# Reshaping a nanobody interface against a bacterial HEPN domain protein

The target is a bacterial HEPN domain-containing protein: MDNKVEYWFSIADYDFETAKAMLETKRYLYVGFMCHQTIEKALKAIIARDCADGELPPKTHDLTKLSIRAKLIDIMSDEQQDFIEELNPLNIEARYPEYKERIAQTLDSEVGQTLIKRTEGLLCWIKEQL

The starting nanobody, numbered sequentially along its chain: QVQLQESGGGLVQAGGSLRLSCAASERDPLVTGMGWFRQGPGKEREFAAAIRLIRGSTYYADSVKGRFTISRDNDKNTVYLQMNSLKPDDTAVYYCAAADLAYLGYYSQTEKYDYWGQGTQVTVSS

Here is the predicted structure of the unmutated complex.
């Protein structure tokens, strides 16, 4: 495994463990954020495999654009693509405060548990495309 | 804040067709799903159809599958419900609804929708 690829997957795994910690402490807004970050970094790991030495994956946080650049969008199921679109808004660092409040009102323990489960499934699937 | 305006309701004979429109007052990046619910006389509001605004994935209640088609025009911030082969049992007030972060839960649950139109009456005569 390329060291660049291993690096990106290692920080994706770290973010996934952080998402689970946020669920345990009932920080549901940050469950959503860390699930987004997990998949972003996993997609960047796939992109990094094909990058030349010194070339970096795109800086974008848009998971759909990253999935296209990773050449995975056309082999993702409809459920996987729908989940990508559900995750995109959860990048709360890119959101105005009023959107954070609306996101927080949507997220609870049940949604957070579902996010964790679906994120794990997609992360594992992305790793299989290596 | 997003406001929803339904149009296209009316009286139609059984077997006929009708197309409902729902225009959103503005594009809101957090609003990612829209749907239609209906409430017949003496009945509770029930799910009819929903659509994801970005990918266009659609969902239907069993009672309308094959007869109703939901679609969207994102440039106009509008969704449509094409209703074919209408039956007297389809008589209802039809409500347009929209959701922040669409369908993180189930798309058929009214409590998952944050914005509602005023409704448009559809009456199907025998």
């Amino acid at each position: 495994m390329d060291n660049k690829v291993e690096y990106w997957f290692s920080i994706a795994d770290y973010d996934f463990e952080t998402a689970k910690a946020m669920l345990e402490t009932k920080r549901y807004l940050y469950v959503g954020f860390m699930c987004h970050q997990t998949i972003e970094k996993a997609l960047k790991a796939i992109i990094a495999r094909d990058c030349a030495d010194g070339e970096l994956p795109p800086k974008t946080h848009d998971l759909t654009k990253l999935s296209i650049r990773a050449k995975l969008i056309d082999i993702m199921s409809d459920e996987q693509q729908d989940f990508i679109e559900e995750l995109n808004p959860l990048n709360i660092e890119a959101r105005y405060p009023e959107y954070k409040e609306r996101i927080a009102q949507t997220l609870d323990s049940e949604v957070g548990q579902t996010l964790i489960k679906r994120t794990e499934g997609l992360l594992c699937w992305i790793k299989e495309q290596l | 804040q997003v406001q929803l305006q339904e149009s296209g309701g009316g009286l139609v004979q059984a077997g006929g067709s009708l197309r409902l429109s729902c225009a959103a007052s503005e594009r809101d990046p957090l609003v990612t799903g829209m749907g239609w619910f209906r409430q017949g006389p003496g009945k509770e509001r029930e799910f009819a159809a929903a659509i994801r605004l970005i990918r266009g994935s659609t969902y239907y209640a069993d009672s309308v599958k094959g007869r109703f088609t939901i679609s969207r025009d994102n440039d106009k911030n509008t969704v449509y419900l094409q209703m074919n082969s209408l039956k007297p049992d389809d008589t209802a007030v039809y409500y347009c609804a929209a959701a922040d972060l669409a369908y993180l839960g189930y798309y058929s649950q009214t409590e998952k929708y944050d914005y509602w139109g005023q409704g448009t009456q559809v009456t199907v005569s025998s």

All structures and binding effects here are computed, not measured.

## Around target R102 and the acidic helix

Round 1 makes D100->E in the binder's CDR3, where the aspartate forms a salt bridge with target R102. Should the binder carry it, its predicted affinity falls. The bridge survives, but binder Y115 loses its hydrogen bond to the same arginine, so the extra methylene may disturb a shared arrangement. The starting design remains the template, the best design so far.

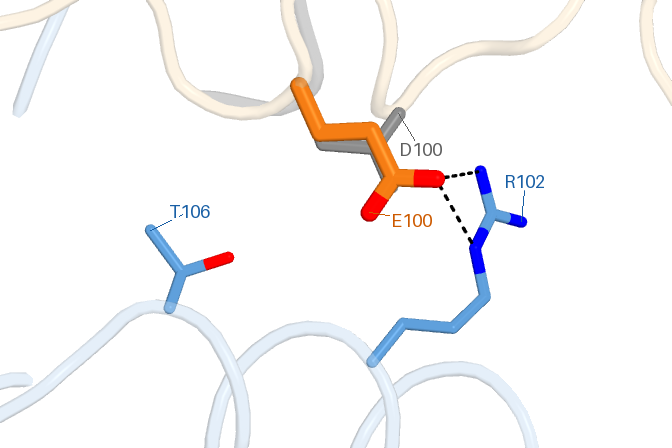
D100->E beside target R102 and T106, with the old side chain gray, the new one orange and target residues blue. Each close-up shows one of several predicted models, with close polar atoms joined by dashes; a bond that most other predictions lack is treated as absent in the text.

Round 2 combines P29->R in CDR1 with L104->R in CDR3. The proline rests on target Y99, the leucine on target E86 and V111. If both are engineered in, the target is expected to find the binder a far looser partner. No reliable pose emerges. Long, charged side chains may suit these packing sites poorly, though neither can be blamed alone.

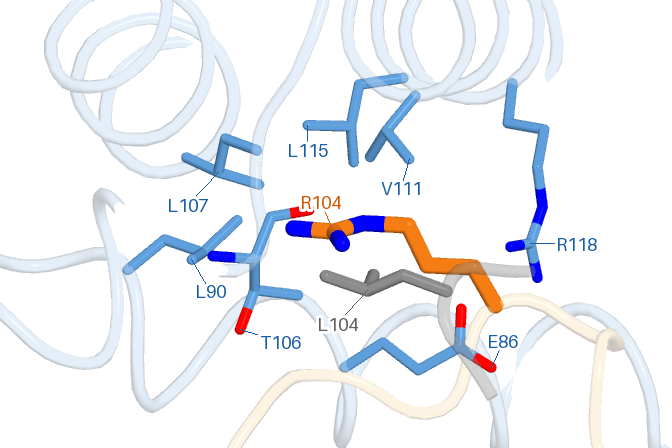
L104->R, overlaid on the template's pose, near target E86, V111 and R118.

Round 3 pairs L30->F with S57->Y. The CDR1 leucine lies against target Y99, R102 and I103, while the CDR2 serine hydrogen-bonds to target D82. The variant's modelled grip is much looser than before. Its placement is uncertain, so crowding by either new ring is only a guess.

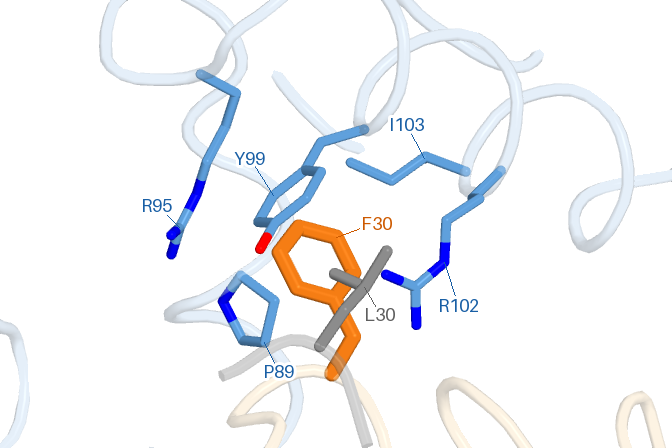
L30->F among target Y99, R102 and I103.

Round 4 tries P29->A and R52->S, replacing the proline on target Y99 and a CDR2 arginine that bridges to target D82 and E86. The resulting interface is predicted to be far less stable. Again there is no trustworthy pose. Serine cannot replace the arginine's reach or charge, but losing the proline's rigidity could also matter.

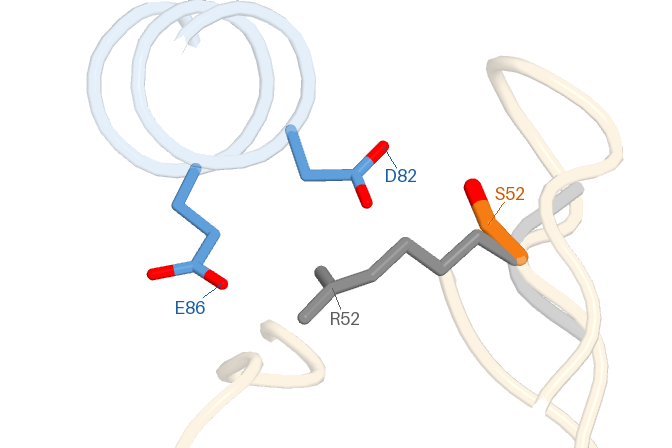
R52->S opposite target D82 and E86.

## The CDR3 flank and the CDR2 arginines

Round 5 makes Y103->F and K112->R in CDR3. The tyrosine only grazes target E86, and the lysine has no lasting partner. Checked in silico, the pair looks like a major upgrade and becomes the template. Binder R112 forms salt bridges with target D108 and E110, while F103 has no steady contact. Binder L104 also reaches target T106 and binder Y106 hydrogen-bonds to target T114, although binder R52 now sits near the like-charged target R118. Arginine's broad guanidinium group probably spans two carboxylates better than lysine can, but this round does not separate the two substitutions.

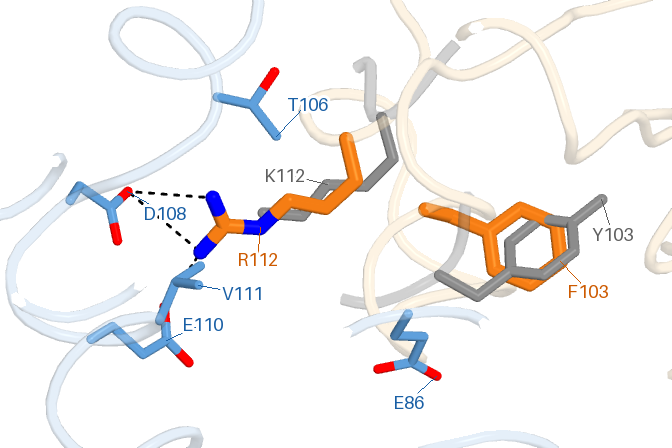
K112->R and Y103->F with target E86, D108 and E110.

Round 6 brings R52->M and R55->M to CDR2. Binder R52 pairs with target D82 and E86; R55 pairs with target D78 and D82 and hydrogen-bonds to target Q81. Should the binder carry both methionines, its computed affinity drops sharply. They still lie against the helix, but those salt bridges and hydrogen bonds vanish. Packing alone seems insufficient on so acidic a surface.

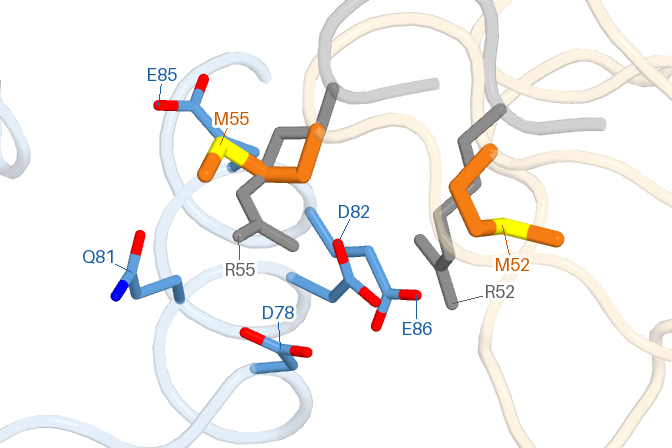
R55->M and R52->M along target D78, Q81, D82, E85 and E86.

Round 7 introduces D100->Y and Y106->R in CDR3. The aspartate bridges to target R102, and the tyrosine covers target E110 and V111 while hydrogen-bonding to T114. With both engineered in, the target is predicted to find a much looser partner. Binder Y100 merely leans on target R102, and Y115 loses its bond there. Binder R106 gains a bridge to target E110, but R112 loses both of its own, suggesting that the two arginines compete.

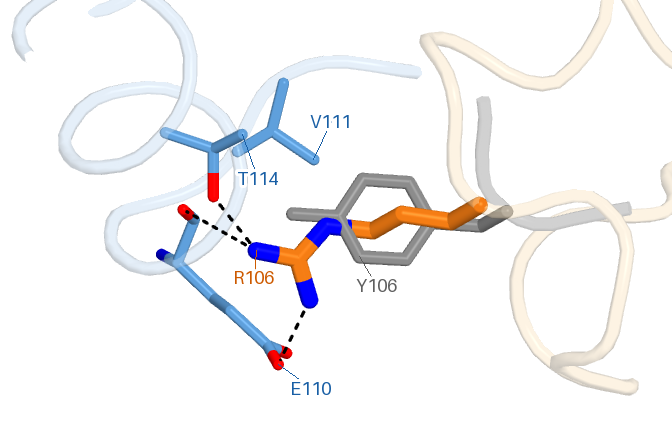
Y106->R next to target E110, V111 and T114.

Round 8 tests Y106->F alone, removing the hydroxyl that bonds to target T114. This variant's predicted grip is tighter than before, and the substitution is carried forward. The ring now sits against target E110, V111 and T114. Perhaps the hydrogen bond did not repay the cost of stripping water from the hydroxyl.

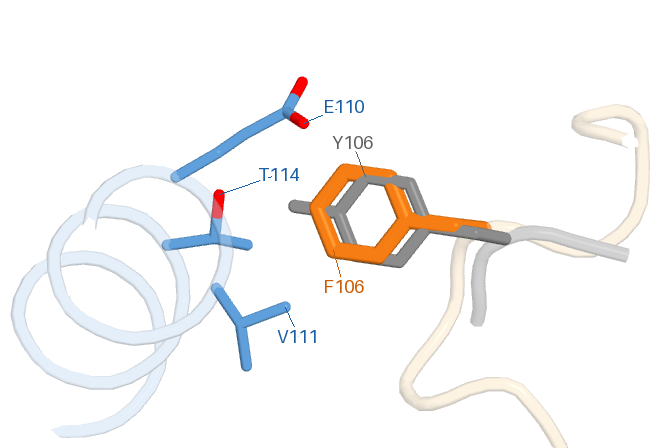
Y106->F with target E110, V111 and T114.

## CDR3 charges and packing sites

Round 9 makes R112->Q at the binder arginine that bridges target D108 and E110. The modelled interface afterward is far less stable. Glutamine finds no steady partner. Being shorter and neutral, it probably cannot hold the acidic pair, and this single substitution shows how much the template relies on R112.

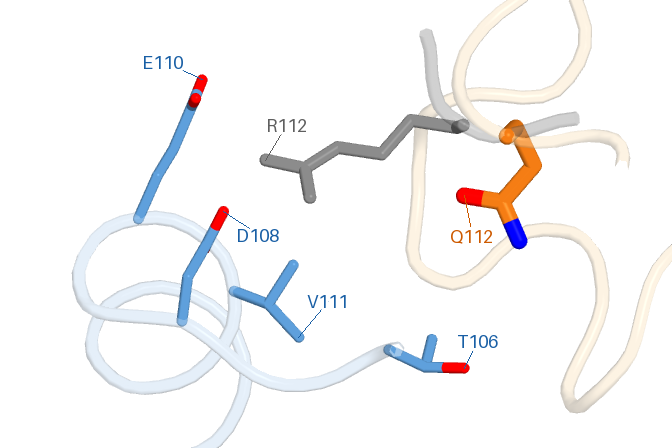
R112->Q near target D108 and E110.

Round 10 tries L101->Q, where the CDR3 leucine nestles among target P89, L90, I103 and T106. Checked in silico, it looks like a downgrade. Glutamine keeps target P89 and I103 and hydrogen-bonds to T106, but lets go of L90. An amide is likely a poor trade in this mostly nonpolar patch.

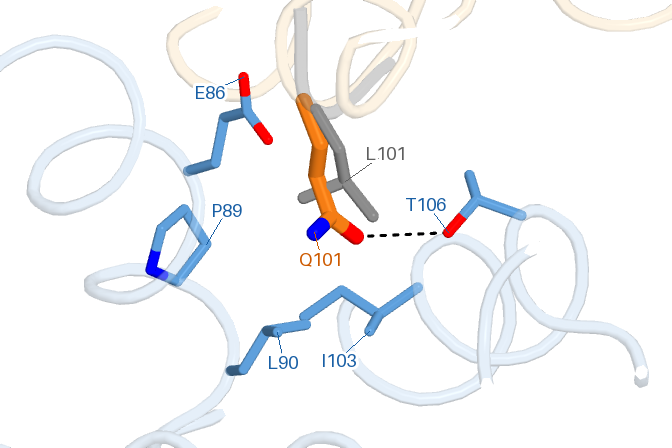
L101->Q among target P89, L90, I103 and T106.

Round 11 makes F106->W, enlarging the binder ring that covers target E110, V111 and T114. Should the binder carry tryptophan, its affinity is expected to fall. The indole holds no persistent contact, possibly because it is too large to settle where the phenyl ring does.

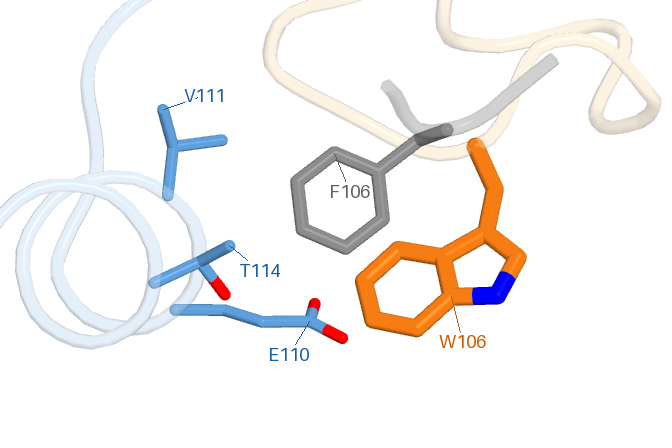
F106->W beside target E110, V111 and T114.

Round 12 uses R112->E to reverse the binder charge facing target D108 and E110. If it is engineered in, the target is predicted to find a far looser partner. The glutamate makes no stable contact, and binder F106 slips off target V111 and T114, although L104 picks up target E86. Repulsion may contribute, but neutral glutamine also fares badly, so the lost bridges are the likelier common cause.

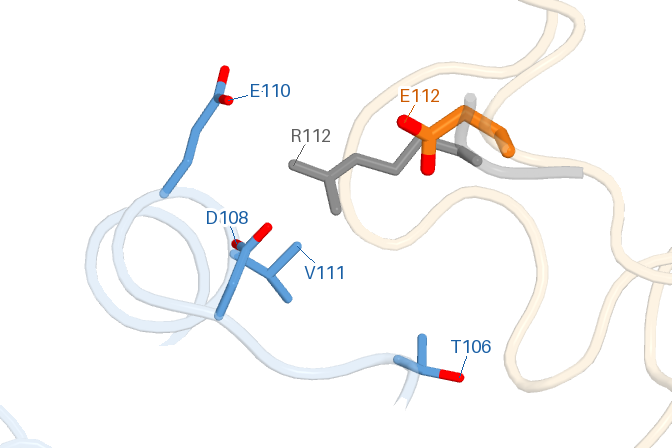
R112->E near target D108 and E110.

Round 13 repeats D100->E on the current template, where the aspartate still pairs with target R102. The variant's computed grip is looser than before. The bridge persists and binder F103 gains target E86 and L90, but binder L104 leaves target V111 and F106 leaves target E110. As in round 1, the longer side chain seems to keep its partner by shifting other parts of CDR3.

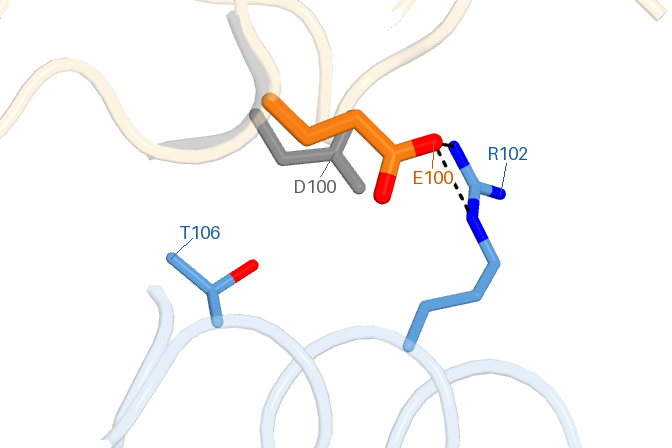
D100->E with target R102 and T106.

## Around target T114 and R118

Round 14 combines P29->V and G105->L. The proline contacts target Y99, and the CDR3 glycine only brushes target E86 and R118. The interface after both is modelled as less stable. Valine still touches target Y99 and leucine adds contact with target T114, so the contacts do not explain the loss. Replacing either proline or glycine can alter a loop's backbone preferences.

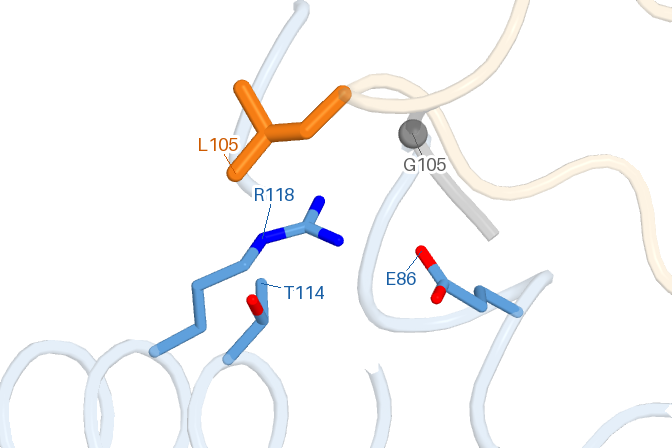
G105->L near target E86, T114 and R118.

Round 15 makes G105->D at that glycine, plus Q109->R at a CDR3 glutamine that scarcely reaches target E110. Checked in silico, this looks like an upgrade, and both join the template. Binder D105 rests on target T114 and bridges to R118, while binder R109 bridges to target E110. Binder R52 switches from target E86 to E85 and is no longer close to R118, and binder F103 settles against target E86 and T106. Better charge matching is the likely reason, though neither substitution is tested alone.

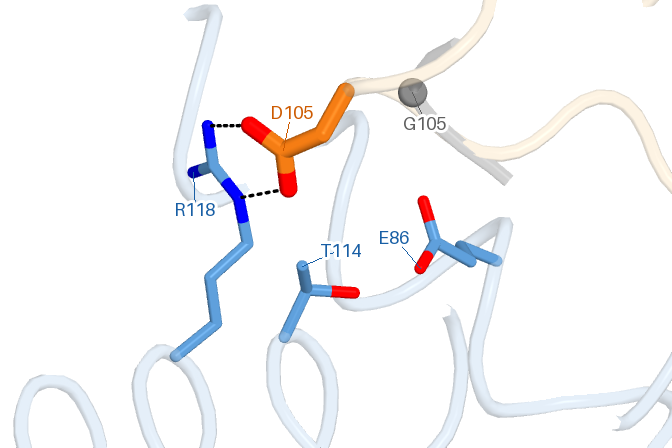
G105->D with target E86, T114 and R118.

Round 16 pairs R52->M with L104->V. The arginine touches target D82 and bridges to E85; the leucine contacts target D82, F83 and R118, with a backbone hydrogen bond to E86. Should the binder carry both, its predicted affinity holds about steady, and the template stays. Methionine has no lasting contact, while valine keeps only target D82 and the backbone bond. The contacts do not explain this tolerance. It hints that binder R55 matters more than R52 in round 6, although the templates differ.

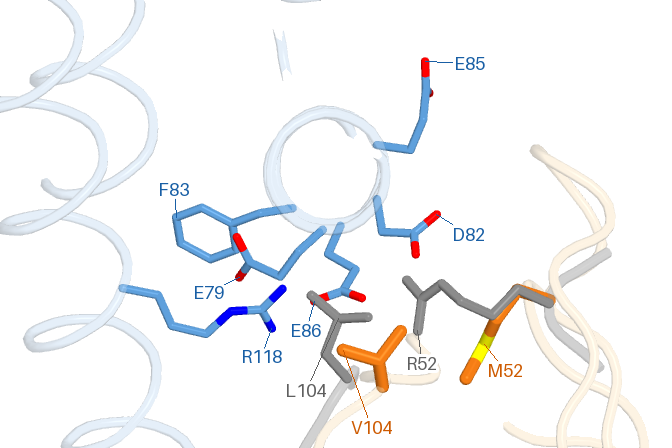
L104->V and R52->M around target D82, F83, E85, E86 and R118.

Round 17 makes A102->T and D105->R in CDR3. The alanine skims target E86, and the aspartate contacts target T114 and pairs with R118. With both engineered in, the target is expected to find a looser partner. Threonine adds no real contact, and binder R105 puts a positive charge beside target R118. Binder F103 and L104 also lose some packing. Trading attraction for repulsion is a plausible cause, though the threonine may contribute.

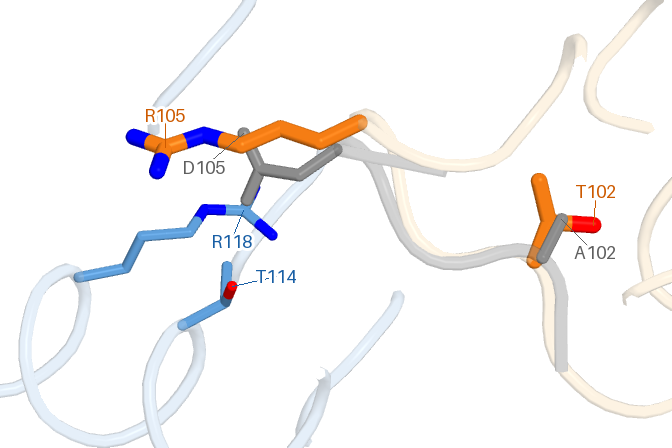
D105->R and A102->T with target T114 and R118.

## The whole interface

The best design comes from round 15. It carries Y103->F, G105->D, Y106->F, Q109->R and K112->R, and is predicted to bind far better than the start, with a confidently modelled interface.

Its sequence: QVQLQESGGGLVQAGGSLRLSCAASERDPLVTGMGWFRQGPGKEREFAAAIRLIRGSTYYADSVKGRFTISRDNDKNTVYLQMNSLKPDDTAVYYCAAADLAFLDFYSRTERYDYWGQGTQVTVSS

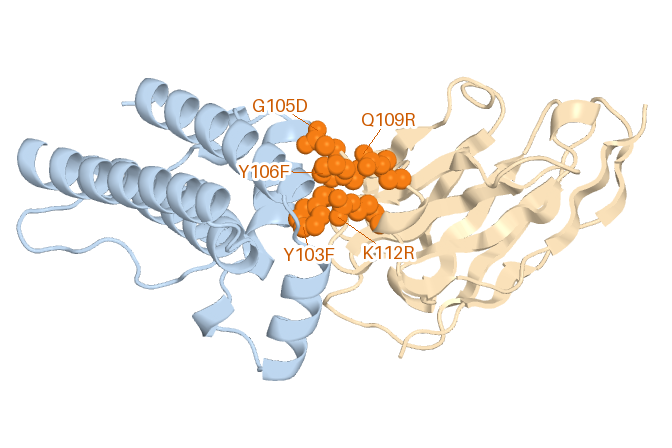
The final complex, with the target pale blue, the binder pale orange and side chains that differ from the start as orange spheres.

The predictions favor a binder that matches this target's charges patch by patch. Arginine at binder position 112, facing target D108 and E110, has the clearest support. Paired substitutions also favor binder R55 at target D78 and D82, binder R109 at target E110, and binder D105 at target R118. Opposite target R102, binder position 100 does better with aspartate than glutamate.

Between those charges, the predictions favor nonpolar side chains of fitting size: leucine at binder position 101 and phenylalanine at 106. Binder F103 ends up against target L107, V111 and L115, among others, though its own contribution is untested. Binder P29, L30 and S57 are best kept, with the caveat that they change only in pairs. Avoid neutralizing or reversing binder R112, removing both of the CDR2 arginines, or placing glutamine at 101, tryptophan at 106 or a positive charge beside target R118.